Researcher: The target is corrinoid adenosyltransferase, with this sequence: MALRKGLVHLYTGNGKGKTSAALGLCLRAVGRGLKCCFIQFVKGAPTGELFAAKELPNFEFFQTGRPGYDFKPTPADKTYAERGLKLAAEKAREADLLVLDEVVVAVHLKLLPEEAVVEFVKGKPEKLELVLTGRYATGRLIEVADYVTYFQLIKHPFYKGERAREGVDF

The starting minibinder is: MSRLEEIKKFLEKLLEEMKEIIGEEEYKKAKKQIVDENLEKYPEKMKEPSLSEIKRQVIQIYIFD

The two are predicted to dock like this:
Amino acid sequence: MALRKGLVHLYTGNGKGKTSAALGLCLRAVGRGLKCCFIQFVKGAPTGELFAAKELPNFEFFQTGRPGYDFKPTPADKTYAERGLKLAAEKAREADLLVLDEVVVAVHLKLLPEEAVVEFVKGKPEKLELVLTGRYATGRLIEVADYVTYFQLIKHPFYKGERAREGVDF
Amino acid sequence: MSRLEEIKKFLEKLLEEMKEIIGEEEYKKAKKQIVDENLEKYPEKMKEPSLSEIKRQVIQIYIFD
Repeated sequence: MALRKGLVHLYTGNGKGKTSAALGLCLRAVGRGLKCCFIQFVKGAPTGELFAAKELPNFEFFQTGRPGYDFKPTPADKTYAERGLKLAAEKAREADLLVLDEVVVAVHLKLLPEEAVVEFVKGKPEKLELVLTGRYATGRLIEVADYVTYFQLIKHPFYKGERAREGVDF
Repeated sequence: MSRLEEIKKFLEKLLEEMKEIIGEEEYKKAKKQIVDENLEKYPEKMKEPSLSEIKRQVIQIYIFD
């Protein structure tokens, strides 16, 4: 299946749902025979979608970060993020839909230069659908996107003492 | 030191270390909601997880969610 023009989505904001929305786009796309590549930046802990990806045709899932990441970057974390963006460039030639999950956070944490991500977006193949996710989007990232969705936190069970739950939260 | 006091001290230190990343406004809201209110309102639930679990959940909510 070939297209015409691929567009850029930015999912940002302080609310839960950004990764789930990007996965939903992937599900829709593979159901129509499109090839999806999902690349997760910063984090590397196993999640439900990592396991599900093994069962889906035309769906590749890569984690470029480390399982024990917290919030204080190391020099190695910069190297992982750079390798992730290089992998993204390679997969952009093959995929119909490419997700760079948490790449916006990688910019915020200074693991990647903002300019490198902006140039990747501007230089993407014309027919590639591209999705960027992460909290703390910059004005420049908003400017290069075609769809911008802000996930706003209104209510969260954590503030009533609830724990994260396997299968739903990770 | 009681378990709740241990948790409170841990959260205060964690949030202070995260302030530069999450910003002053978010830091103030997090401190009020987690340290000032949750420990008072839900003490038994706040004692259930380990400090490592608390840290991971706070980081997930304030950095990634």

Every structure and outcome here is a computed prediction, with no laboratory measurement behind it.

The first mutation is P49Q, in a binder loop where the proline only grazes the target's R163. What happens?

Modeller: The calculation favors it, so this variant becomes the reference. Q49 lies against the target's R163 and hydrogen-bonds to the backbone of G161. Glutamine probably helps by offering reach and a polar tip that proline lacks.

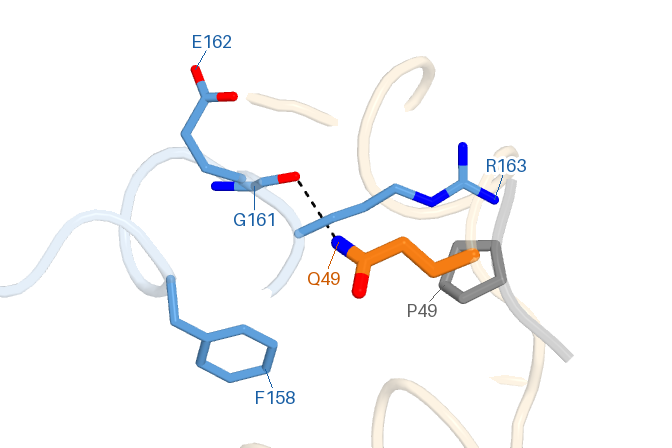
P49Q beside target F158, G161, E162 and R163, with the old side chain gray, the new one orange and target residues blue. Here and below, any dashes link polar atoms that lie close in one sampled model; the description keeps to bonds found in a majority of the models.

Researcher: What about I22W in helix 1 with Q60Y in helix 4? The old residues brush the target's Y136 and D169, respectively.

Modeller: That variant scores far below the reference. It has no reliable predicted binding position, so there are no new contacts to interpret. Either large ring might be hard to accommodate.

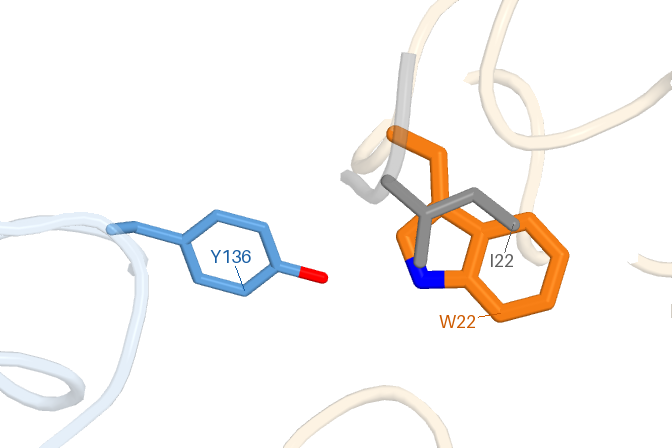
I22W with target Y136.

Researcher: Next come Q49F and Q57D. Q49 bonds to the target's G161 backbone, while Q57 in helix 4 bonds to the E162 backbone and rests on F158, R163 and A164.

Modeller: The calculation sees little difference, and the reference stays. F49 spreads over the target's F158 and G161 through R163, and D57 bonds to the A164 backbone. New contacts may simply offset those lost.

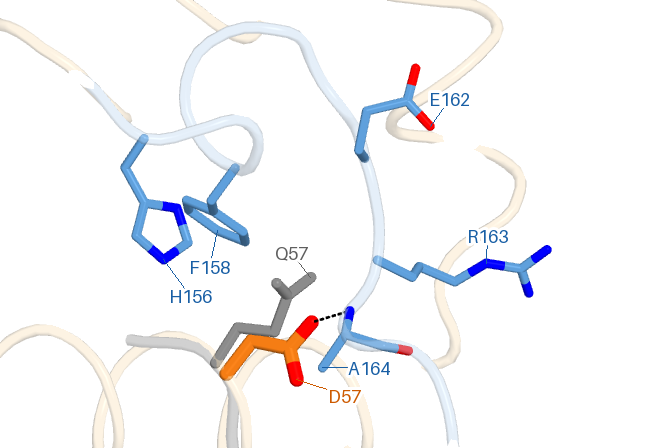
Q57D with target F158, E162, R163 and A164.

Researcher: And M46I alone? This methionine in helix 3 sits against the target's F158 and G161.

Modeller: It scores about level with the reference and is not kept. Isoleucine retains the target's G161 but loses F158, suggesting that this particular contact is dispensable.

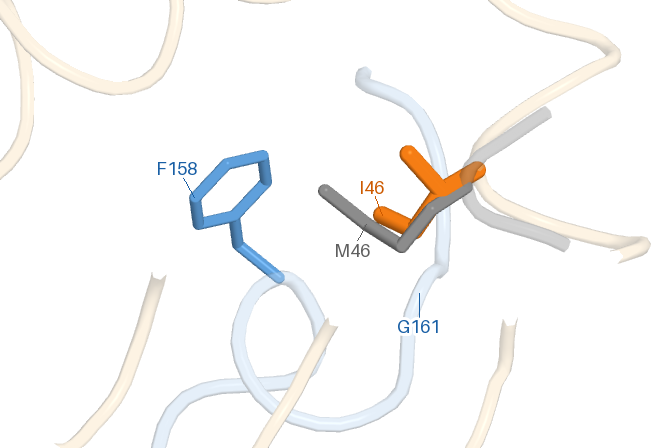
M46I with target F158 and G161.

Researcher: In helix 1, M18 rests on the target's F71. How does M18W fare?

Modeller: It is predicted to bind much more weakly. Tryptophan still touches the target's F71, but binder E17 loses that ring, and binder K55 and I59 lose their packing on target D70. The rigid indole probably crowds neighbors that a flexible methionine fits between.

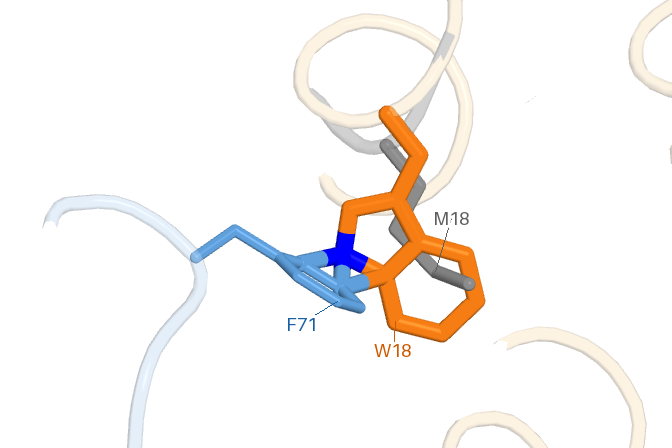
M18W with target F71.

Researcher: Suppose I34Y, M46V and F64W come together. I34 in helix 2 contacts the target's F158 and Y159, and M46 contacts F158 and G161. F64, in the terminal loop, nestles among the target's V42, K43, Y69, E102 and V105.

Modeller: The modelled interface deteriorates. Y34 loses the target's Y159, V46 hardly reaches G161, and W64 gains a bond to the D70 backbone while losing Y69 and E102. Poorer packing is plausible, but no single mutation can be blamed.

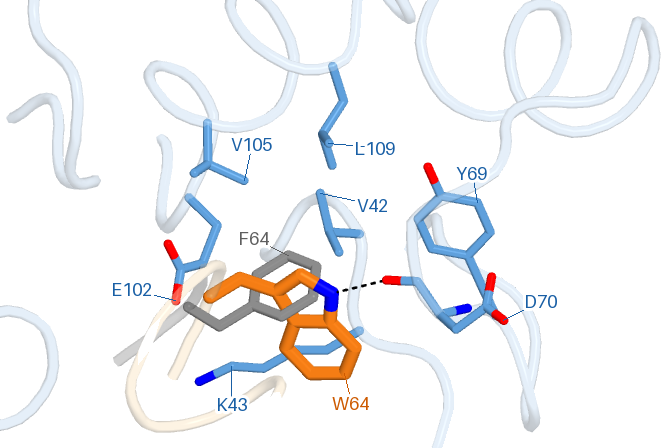
F64W with target V42, K43, Y69, D70, E102 and V105.

Researcher: What does D65E do? The terminal aspartate forms a salt bridge with the target's K18 and hydrogen bonds along G17 to T19.

Modeller: Predicted binding is essentially unchanged, so aspartate stays. Glutamate instead touches the target's K16 and bonds to H156 and R135. The chain end seems able to settle in more than one way.

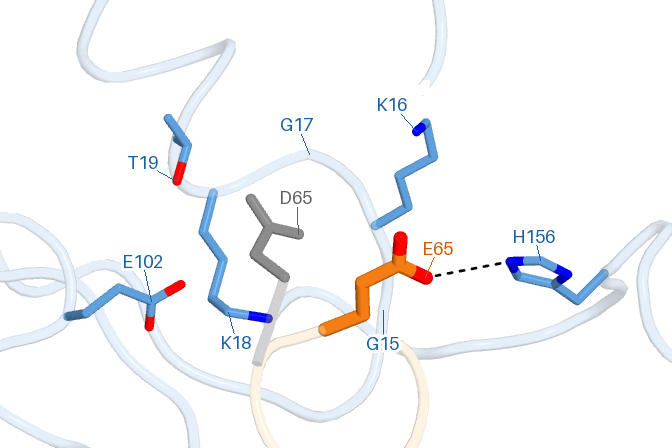
D65E with target K16, G17, K18, T19 and H156.

Researcher: Consider Q33L, Q57N and Q60H. Q33 in helix 2 leans on the target's Y159, Q57 spans F158 and E162 through A164, and Q60 is just within reach of D169.

Modeller: The calculation disfavors this variant. L33 keeps the target's Y159 and H60 makes only glancing contacts. N57 retains just F158, without a backbone hydrogen bond. That loss may matter, since the tolerated variant with D57 had such a bond, but the mutations are not separated.

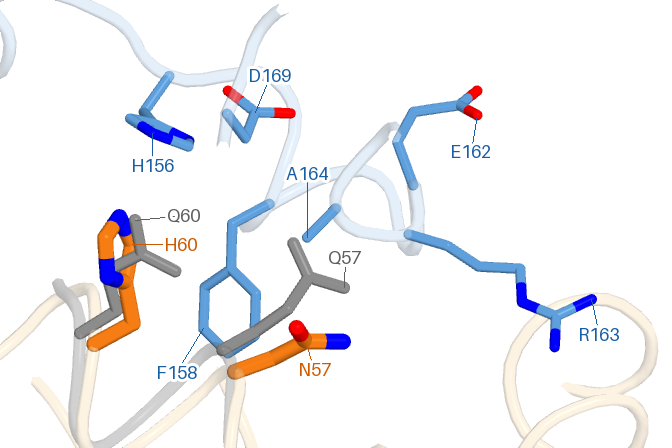
Q57N and Q60H with target F158, E162, R163, A164 and D169.

Researcher: How about K55E with I63R, both in helix 4? K55 has a salt bridge to the target's D70, and I63 touches F71.

Modeller: The modelled interface deteriorates sharply. E55 loses the bridge, and binder E17 loses its own bridge to target K72. R63 reaches the target's F71, V105 and L109. An acid near the target's D70 and a charge against a hydrophobic patch could both be costly.

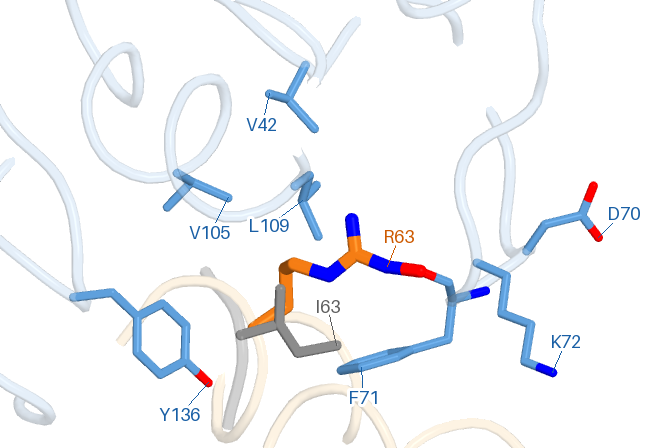
I63R with target F71, V105 and L109.

Researcher: Take N38G, I59H and I63F. N38 in helix 2 bonds to the target's F158 backbone and lies against Y159. I59 in helix 4 covers the target's D70 and F71, and I63 also meets F71.

Modeller: This combination is predicted to bind more weakly. G38 has almost no contact, H59 keeps the same partners, and F63 adds the target's L109. Glycine may loosen the helix as well as remove packing, though the other mutations could contribute.

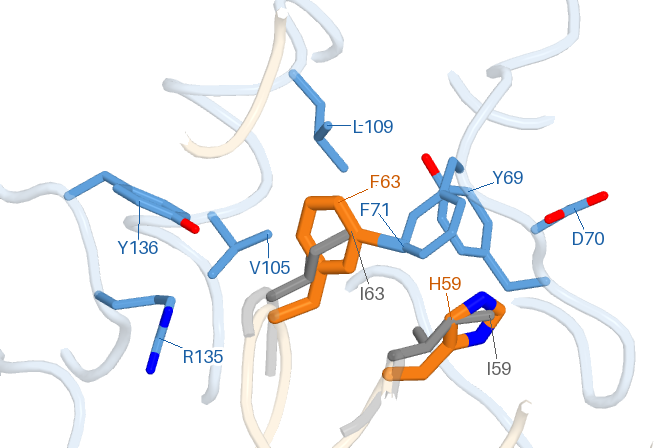
I63F and I59H with target D70, F71 and L109.

Researcher: What follows from I34W, E53R and D65L? I34 sits on the target's F158 and Y159, while E53 in helix 4 pairs with R163 and D65 with K18.

Modeller: They are strongly disfavored by the calculation. W34 keeps its partners, but both salt bridges disappear. R53 puts a positive charge beside the target's R163, and L65 lies against G15, K16 and H156. Repulsion and lost charge pairing are likely contributors.

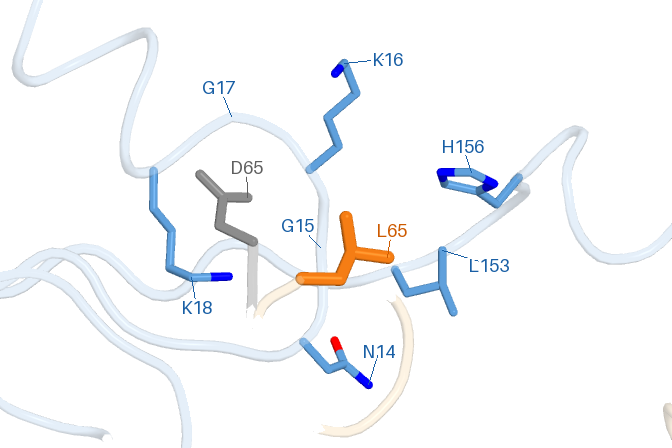
D65L with target G15, K16, K18 and H156.

Researcher: Now I34T, N38L and F64Y. I34 and N38 both engage the target's F158 and Y159, and F64 sits among V42, K43, Y69, E102 and V105.

Modeller: This variant is predicted to bind more tightly and becomes the reference, with all three mutations. T34 keeps only the target's Y159, while L38 trades a hydrogen bond for packing across F158, Y159 and K160. Y64 bonds to the target's D70 backbone. Leucine plausibly suits the aromatic surface, and tyrosine adds polarity with little extra bulk, but their shares are unknown.

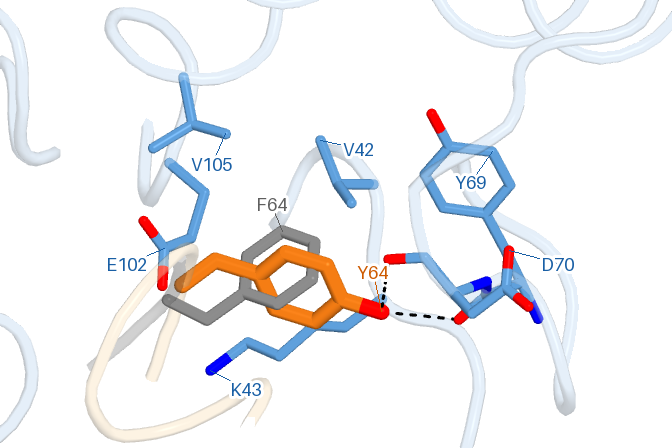
F64Y with target V42, Y69, D70, E102 and V105.

Researcher: On that background, what about K41N with M46I? K41 in helix 2 has no consistent target contact, and M46 touches the target's F158.

Modeller: The modelled interface improves, and both are carried forward. N41 still has no lasting contact, and I46 only skims the target. Elsewhere, binder Q49 and Q57 gain bonds to the target's E162 and A164 backbones, so the effect may be indirect. M46I alone was neutral earlier, but the changed background prevents crediting K41N.

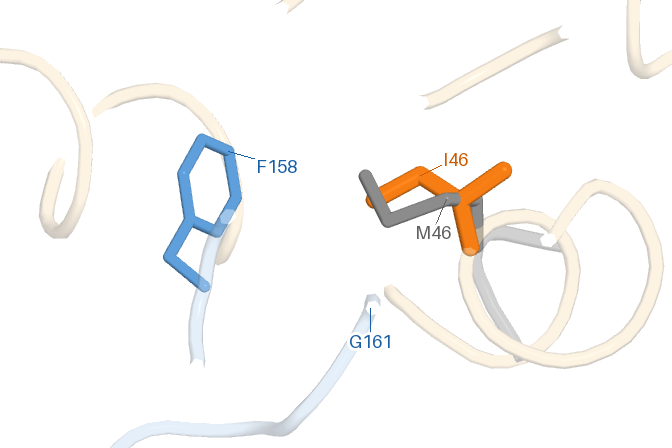
M46I with target F158 and G161.

Researcher: Next are Q60Y, Y62F and D65N. Q60 now bonds to the target's R135 and D169, Y62 in helix 4 bonds to Y136 and Y159, and D65 pairs with K18.

Modeller: Together they score below the reference. Y60 barely reaches the target's K16, F62 touches Y159 without a hydrogen bond, and N65 lies against G15 and K16 with no salt bridge. Any of these polar losses could explain the decline.

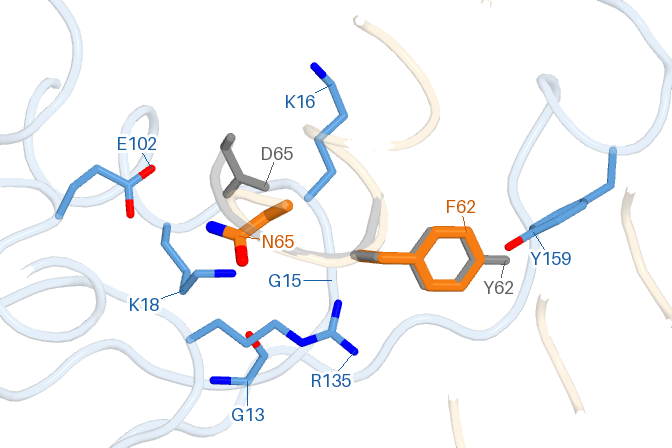
D65N and Y62F with target G15, K16, K18, R135 and Y159, the old binder overlaid on the new pose.

Researcher: And Y42W with D65W? Y42, in a binder loop, rests on the target's K160, and D65 has its bridge to K18.

Modeller: Predicted binding is weaker. W42 keeps the target's K160, while W65 gives up the bridge and settles against K16 and H156. An acid may suit this lysine-bearing loop better, although Y42W could also contribute.

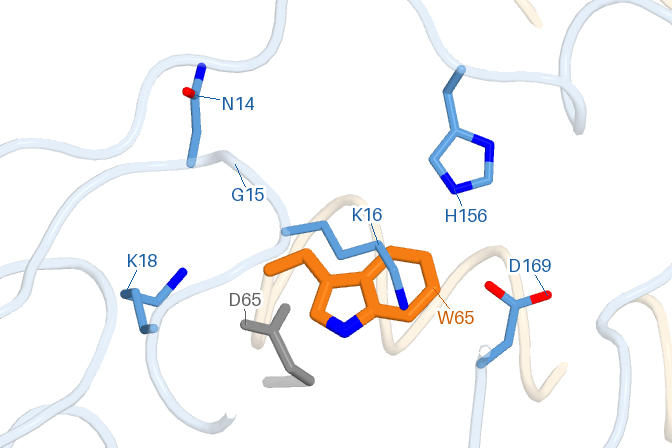
D65W with target K16, K18 and H156, the old binder overlaid on the new pose.

Researcher: What of I22M, L38F and I63M? I22 grazes the target's Y136, L38 covers F158 and Y159, and I63 meets F71 and L109 while bonding to R135 through its backbone.

Modeller: The variant falls far below the reference. M22 remains marginal, F38 adds the target's G161, and M63 makes only faint contacts. Binder Q49 also loses its bond to target E162. The ring may displace that loop, or methionine may fit less snugly at 63.

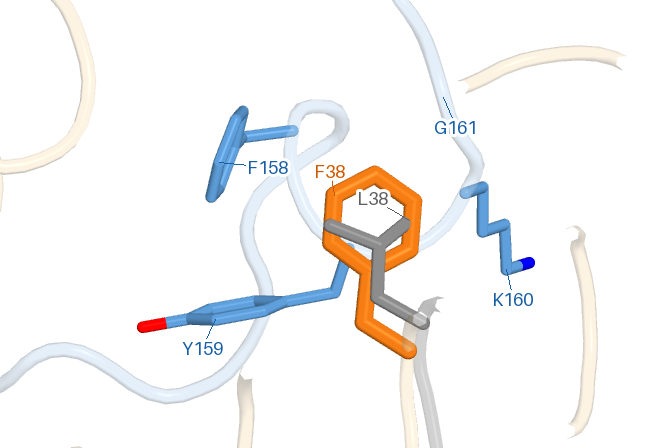
L38F with target F158, Y159, K160 and G161.

Researcher: Suppose I59S accompanies Y64W. I59 lies on the target's D70 and F71, and Y64 fills its site while bonding to the Y69 and D70 backbones.

Modeller: The calculation disfavors the pair. Serine scarcely reaches the target's F71. Tryptophan touches that ring but loses E102 and both hydrogen bonds. Reduced hydrophobic cover and lost polar anchoring are each plausible causes.

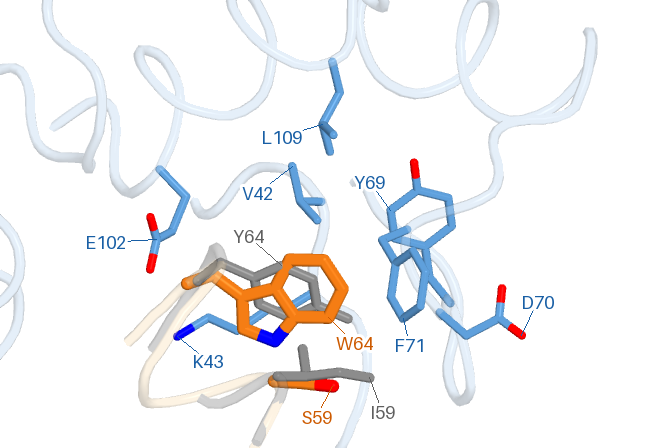
Y64W and I59S with target Y69, D70, F71 and E102.

Researcher: How do E17W, I54F and K55R fare? E17 in helix 1 touches the target's F71 and pairs with K72. In helix 4, I54 meets the target's F158 and K55 pairs with D70.

Modeller: Predicted binding weakens greatly. W17 lies across the target's D70 to K72 without a salt bridge, while F54 keeps F158 and R55 keeps its bridge. The missing charge pair or added bulk may be responsible, but the contacts cannot settle which.

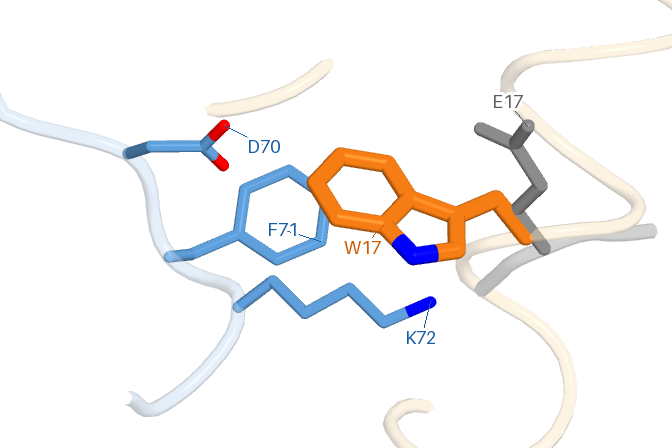
E17W with target D70, F71 and K72.

Researcher: What about I21K? This isoleucine in helix 1 contacts the target's F71 and L109, and its backbone bonds to H108.

Modeller: The modelled interface gets worse. Lysine keeps the target's H108 and L109 but loses F71. A branched hydrophobic side chain probably covers that ring better than a flexible, charged one.

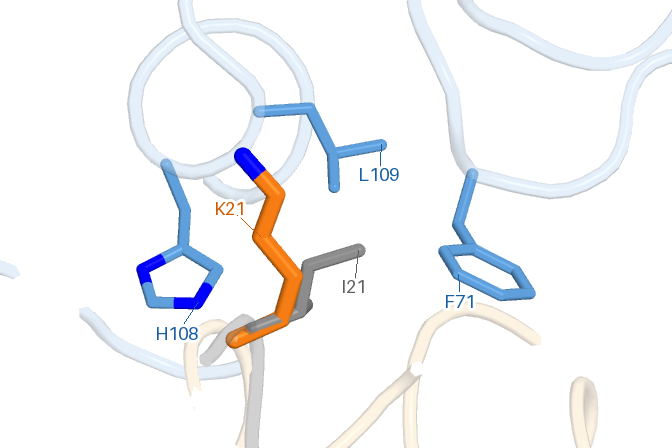
I21K with target F71, H108 and L109.

Researcher: Which design comes out best overall?

Modeller: The one carrying I34T, N38L, K41N, M46I, P49Q and F64Y, which scores far above the start and has a confidently predicted interface: MSRLEEIKKFLEKLLEEMKEIIGEEEYKKAKKQTVDELLENYPEKIKEQSLSEIKRQVIQIYIYD

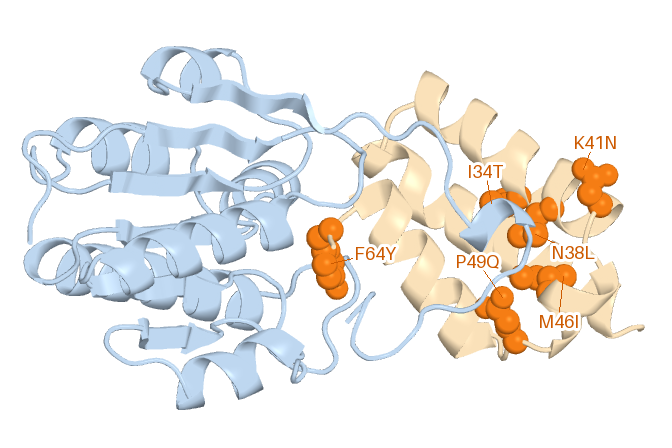
The final complex, with the target pale blue, the binder pale orange and side chains that differ from the start as orange spheres.

Researcher: So what does this target want from a binder?

Modeller: The predictions favor close hydrophobic cover of two aromatic patches. Binder L14, M18, I21, I59 and I63 surround the target's F71, while L38, I54, V58 and I61 cover the patch formed by the target's F158 and Y159. Single mutations argue most directly against tryptophan at 18 and lysine at 21.

They also favor polar groups that reach the target's backbone. Glutamine at binder 49 improves on proline, though a variant with phenylalanine there and aspartate at 57 does about as well. Binder Q57 bonds to the same target loop, and Y64 combines packing with bonds to target Y69 and D70.

Around these, the best design pairs binder E17 with target K72, E53 with R163, K55 with D70, and D65 with K18, although glutamate is tolerated at 65. Variants that reverse or remove those charges are disfavored, always alongside other mutations. The predictions therefore favor keeping the charge pairs and avoiding excess bulk: every variant that introduces tryptophan scores below its reference.